# Reading a minibinder's interface with ElaA, swap by swap

The starting design is a 70-residue helical minibinder that rests its first and third helices against the bacterial protein ElaA.

Target sequence: MKWKDLHHSELSTSDLYQLLALRNQVFIVEQQCVYQDIDGADLLGNNRHLLGFIDGELAAYSRLLVPEDQQQPLSIGRVIVAPFARGRQLGHQLLKQTLLVCSLHYPERSLYLSAQSHLQGFYAAQGFVVCTEPYSEDGIEHIGMELQVAKQ

Starting design: NKKYSDKELQEMLRKLAKQLFEQTISKEEAEEEFKRLEELVKGSERLMRLFFRLLNIFRAMVKNGFSFKN

From helix 1, binder Phe21 nestles among target Trp3, Asp5, Leu50, Gln97, Leu100 and Val101. Along helix 3, binder Ile57 lies against target Leu99 and Leu100, while binder Arg46 pairs with target Glu108.

All structures and binding changes here come from a model's predictions, with nothing measured. Each candidate is built on the running best and compared with it.

## L54Y

Binder Leu54, on helix 3, grazes target Leu100 and Ser103. Is binding preserved with L54Y?

Prediction: No, it's sharply reduced. The model finds no convincing docked arrangement, perhaps because tyrosine's ring cannot fit here. The starting design stays.

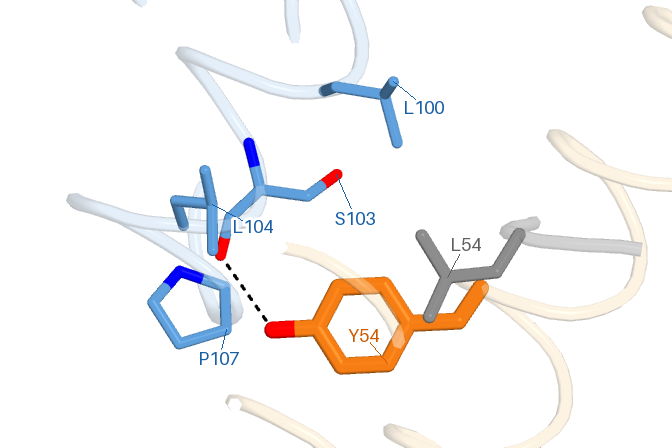
L54Y, with the old side chain gray, the new one orange, and target Leu100, Ser103, Leu104 and Pro107 blue. Dashes in these pictures mark polar contacts in a single prediction; the text follows the consensus of the predictions, so the two can differ.

## N64D

Binder Asn64, late in helix 3, only brushes target Lys96. What does N64D do to target engagement?

Prediction: Probably strengthens it. Aspartate forms a salt bridge with that lysine, and adding a complementary charge at nearly the same size likely explains the gain. This becomes the running best.

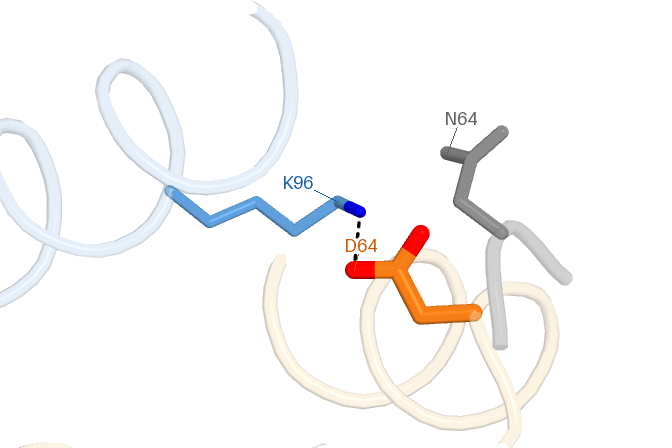
N64D beside target Lys96.

## A60G

Binder Ala60, a turn earlier, rests against target Lys96. Is A60G better, worse or the same for binding?

Prediction: Better. Glycine hardly touches the lysine, and binder Arg53 loses a hydrogen bond to the target's Arg109 backbone. These contacts don't explain the gain, though removing a methyl might ease crowding. The swap carries forward.

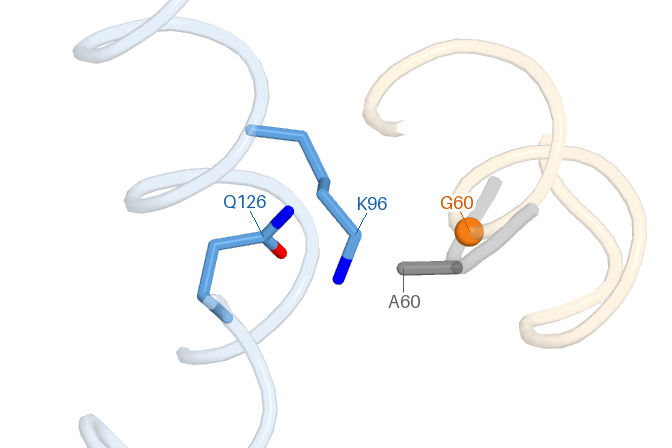
A60G with target Lys96 and Gln126.

## K15R/R53M

Binder Lys15, on helix 1, has no lasting target contact. Binder Arg53, on helix 3, now skims target Ser103, Pro107, Arg109 and Leu147 through Val149. Is K15R/R53M tolerated without loss of affinity?

Prediction: No, affinity drops. Arg15 makes no contact, while Met53 settles against target Leu147 and Val149. Losing arginine's hydrogen-bonding tip may matter, but neither swap is tested alone. Both are dropped.

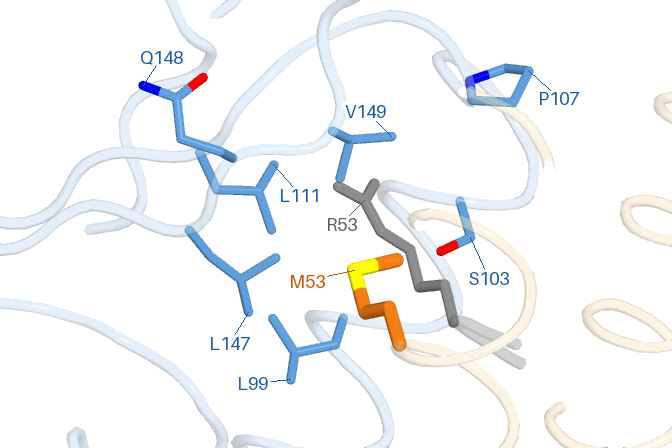
R53M among target Leu99, Ser103, Pro107, Leu111, Leu147, Gln148 and Val149.

## N70Q

Asn70 ends the binder, with no regular target partner. Does binding survive N70Q?

Prediction: Yes, essentially unchanged. The longer amide finds no partner either, so the running best keeps asparagine.

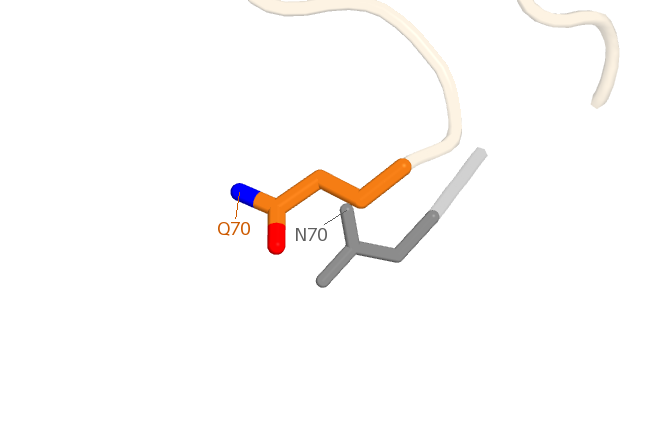
N70Q, with no target residue close enough to draw.

## L9I/F52Y

Binder Leu9, on helix 1, and Phe52, on helix 3, both lack consistent target contacts. What follows for engagement from L9I/F52Y?

Prediction: Probably stronger engagement. Neither new residue holds onto the target, but binder Leu50 now meets target Glu108, and binder Arg53 regains its bond to the target's Arg109 backbone and leans on Leu111. The pair may subtly reposition helix 3, though their contributions cannot be separated. Both join the running best.

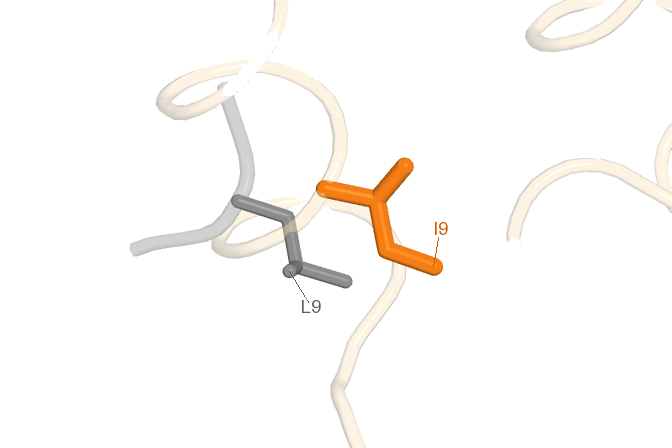
L9I, with no target residue within drawing range.

## L50R

Binder Leu50, on helix 3, sits against target Pro107 and Glu108. Is L50R better, worse or the same?

Prediction: About the same. Arginine keeps both contacts, presumably through its long hydrocarbon stem, but forms no salt bridge. Binder Arg49 and Tyr52 also pick up target Val149 and Gln152, respectively. Leucine stays.

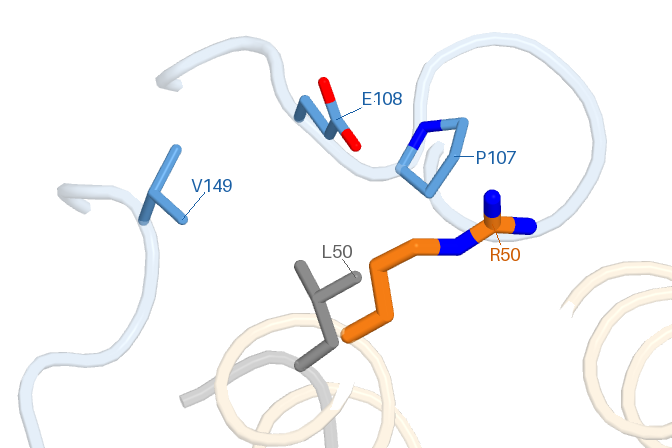
L50R near target Pro107, Glu108 and Val149.

## Q23F/R49F

Binder Gln23, in the loop after helix 1, grazes target Met1, and binder Arg49, on helix 3, touches target Ala150. Does affinity hold with Q23F/R49F?

Prediction: Yes, with little change. Phe23 meets target Trp3, and Phe49 spreads across target Gln148, Val149 and Ala150. Extra contact at these margins seems to add little, unless the swaps offset each other. Neither is kept.

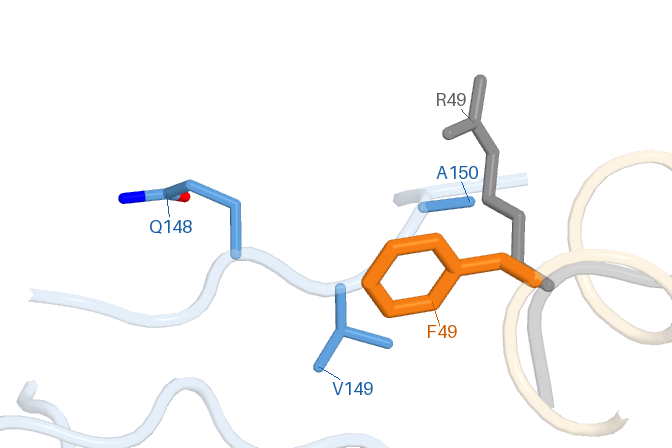
R49F alongside target Gln148, Val149 and Ala150.

## F58Y

Binder Phe58, on helix 3, has no stable contact with ElaA. Is binding retained with F58Y?

Prediction: Yes, essentially retained. The added hydroxyl finds no target partner, and the running best stands.

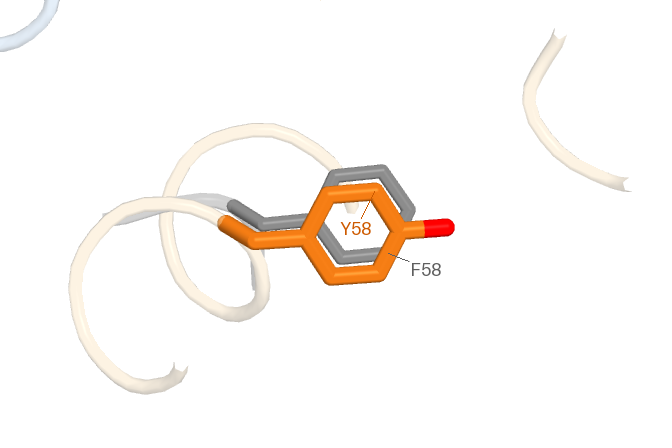
F58Y, with no target residue near enough to show.

## E11A

Binder Glu11, on helix 1, makes no persistent target contact. How does E11A affect engagement?

Prediction: Probably no change. Alanine makes none either, suggesting that this charge matters little to the interface. Glutamate remains.

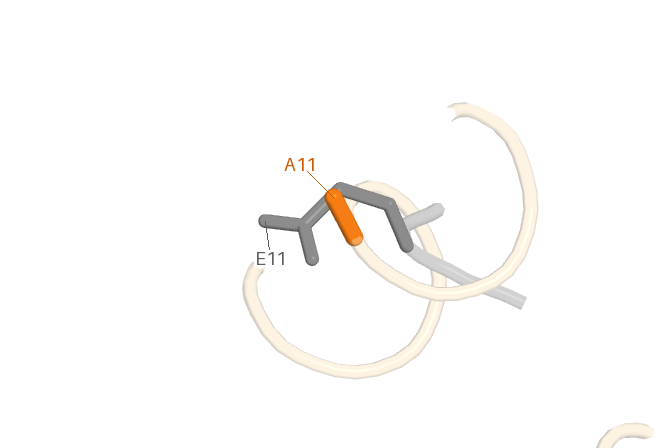
E11A, with no target residue in drawing distance.

## E45L

Binder Glu45, early in helix 3, lightly touches target Gln152. Is E45L better, worse or the same?

Prediction: Worse. Leucine loses that touch, and binder Leu50 slips off target Glu108. A polar side chain may suit this edge better, although such faint contact is thin evidence. The swap is discarded.

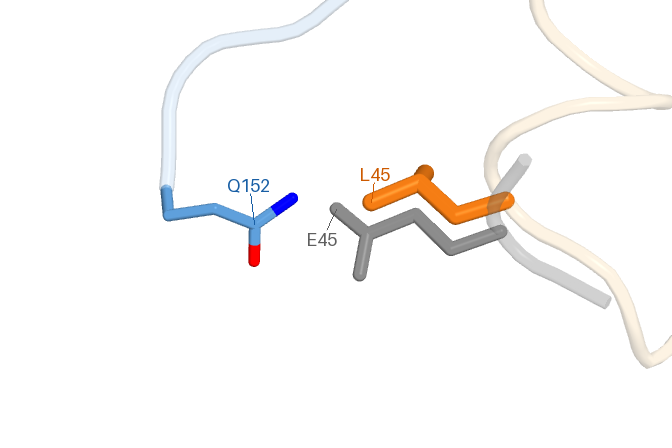
E45L near target Gln152.

## R46E

Binder Arg46, on helix 3, lies against target Glu108 and forms a salt bridge with it. Is R46E tolerated without losing affinity?

Prediction: No, affinity falls steeply. Glutamate still touches target Glu108, putting two negative charges together. Binder Arg14, Leu50 and Arg53 also lose their respective contacts with target Leu104, Glu108 and Leu111. Repulsion likely unsettles the wider interface, and arginine stays.

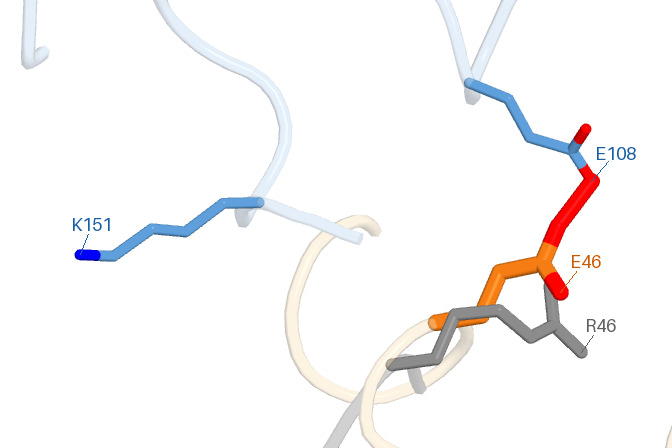
R46E with target Glu108 and Lys151.

## A17L

Binder Ala17, on helix 1, just reaches target Leu100, Ser103 and Leu104. Is binding preserved with A17L?

Prediction: No, it's reduced. Leucine presses against those same residues, while binder Leu50 loses target Glu108. The extra bulk may wedge the proteins apart despite the hydrophobic match. Alanine is retained.

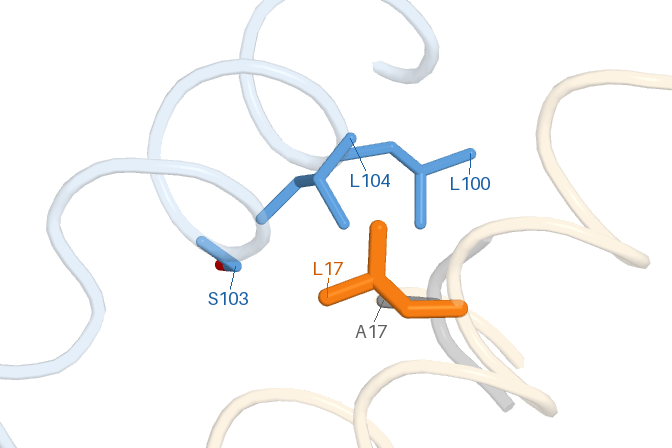
A17L facing target Leu100, Ser103 and Leu104.

## K27Q/L50R

Binder Lys27, on helix 2, has no regular target contact, while binder Leu50 touches target Pro107 and Glu108. What does K27Q/L50R mean for engagement?

Prediction: Probably no change. Gln27 stays unengaged, Arg50 keeps only target Pro107, and binder Arg49 gains target Val149. Losing this position's contact with Glu108 therefore need not be costly. Neither swap carries forward.

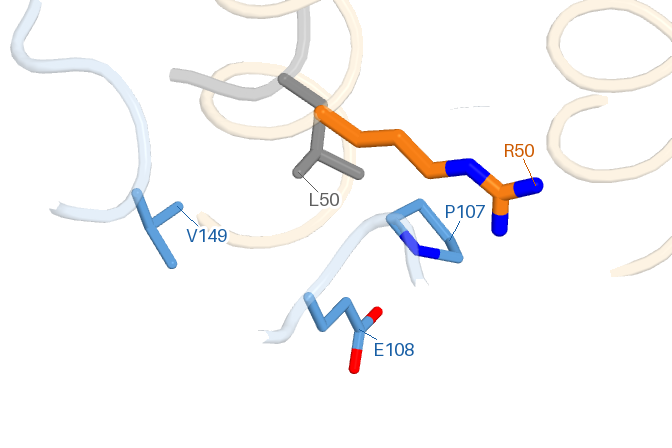
L50R shown with target Pro107, Glu108 and Val149.

## R49K

Binder Arg49, on helix 3, rests on target Ala150. Is R49K better, worse or the same?

Prediction: Much the same. Lysine touches target Ala150 and Lys151 and hydrogen-bonds to the Ala150 backbone. Together with the earlier phenylalanine, this suggests a permissive position. Arginine remains.

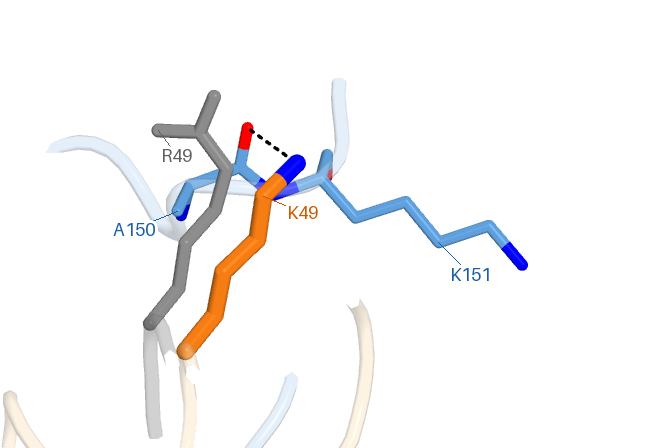
R49K beside target Ala150 and Lys151.

## Q23I

Binder Gln23, in its loop, brushes target Met1. Can Q23I go in without costing affinity?

Prediction: No, affinity declines. Isoleucine skims target Gln93 and Gln97 instead, while binder Leu50 loses target Glu108 and binder Met61 loses target Leu100. Phenylalanine was tolerated here in a paired swap, so branching near the backbone may be the trouble, more than hydrophobicity. Glutamine stays.

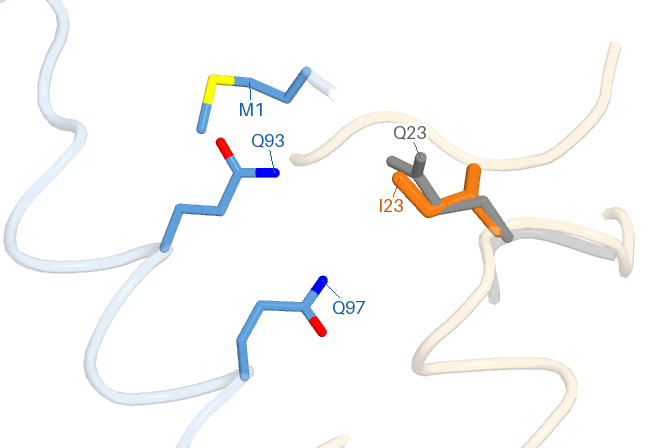
Q23I with target Met1, Gln93 and Gln97.

## The overall best

The best design carries L9I/F52Y/A60G/N64D. Its modelled interface is confident, and its predicted binding is far better than the starting design's.

Final design: NKKYSDKEIQEMLRKLAKQLFEQTISKEEAEEEFKRLEELVKGSERLMRLFYRLLNIFRGMVKDGFSFKN

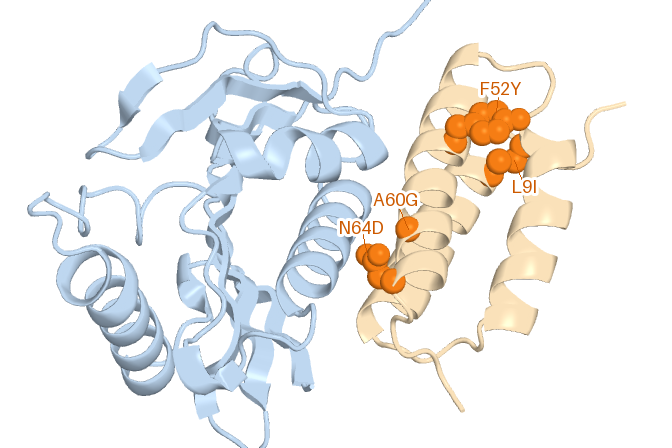
The whole final complex, with the target pale blue, the binder pale orange, and side chains that differ from the start as orange spheres.

## What ElaA wants from a binder

The predictions favor a hydrophobic center around target Leu100, covered by binder Leu20, Phe21, Ile57 and Met61, although these residues are never swapped. Complementary charges flank it: positive at binder position 46 for target Glu108, and negative at binder position 64 for target Lys96. Binder Arg53 also looks worth keeping for its hydrogen bonds to the target's Pro107 and Arg109 backbone.

Within the binder, the model prefers small residues at 17 and 60, and favors Ile9 with Tyr52, apparently indirectly. Positions 49 and 50 accept the long side chains tried, while the swaps at 11, 58 and 70 make little difference.

The predictions argue most strongly against tyrosine at binder position 54 and negative charge at 46, and also against leucine at 17 or 45 and isoleucine at 23. On this surface, fit and matching charge appear to count for more than added contact.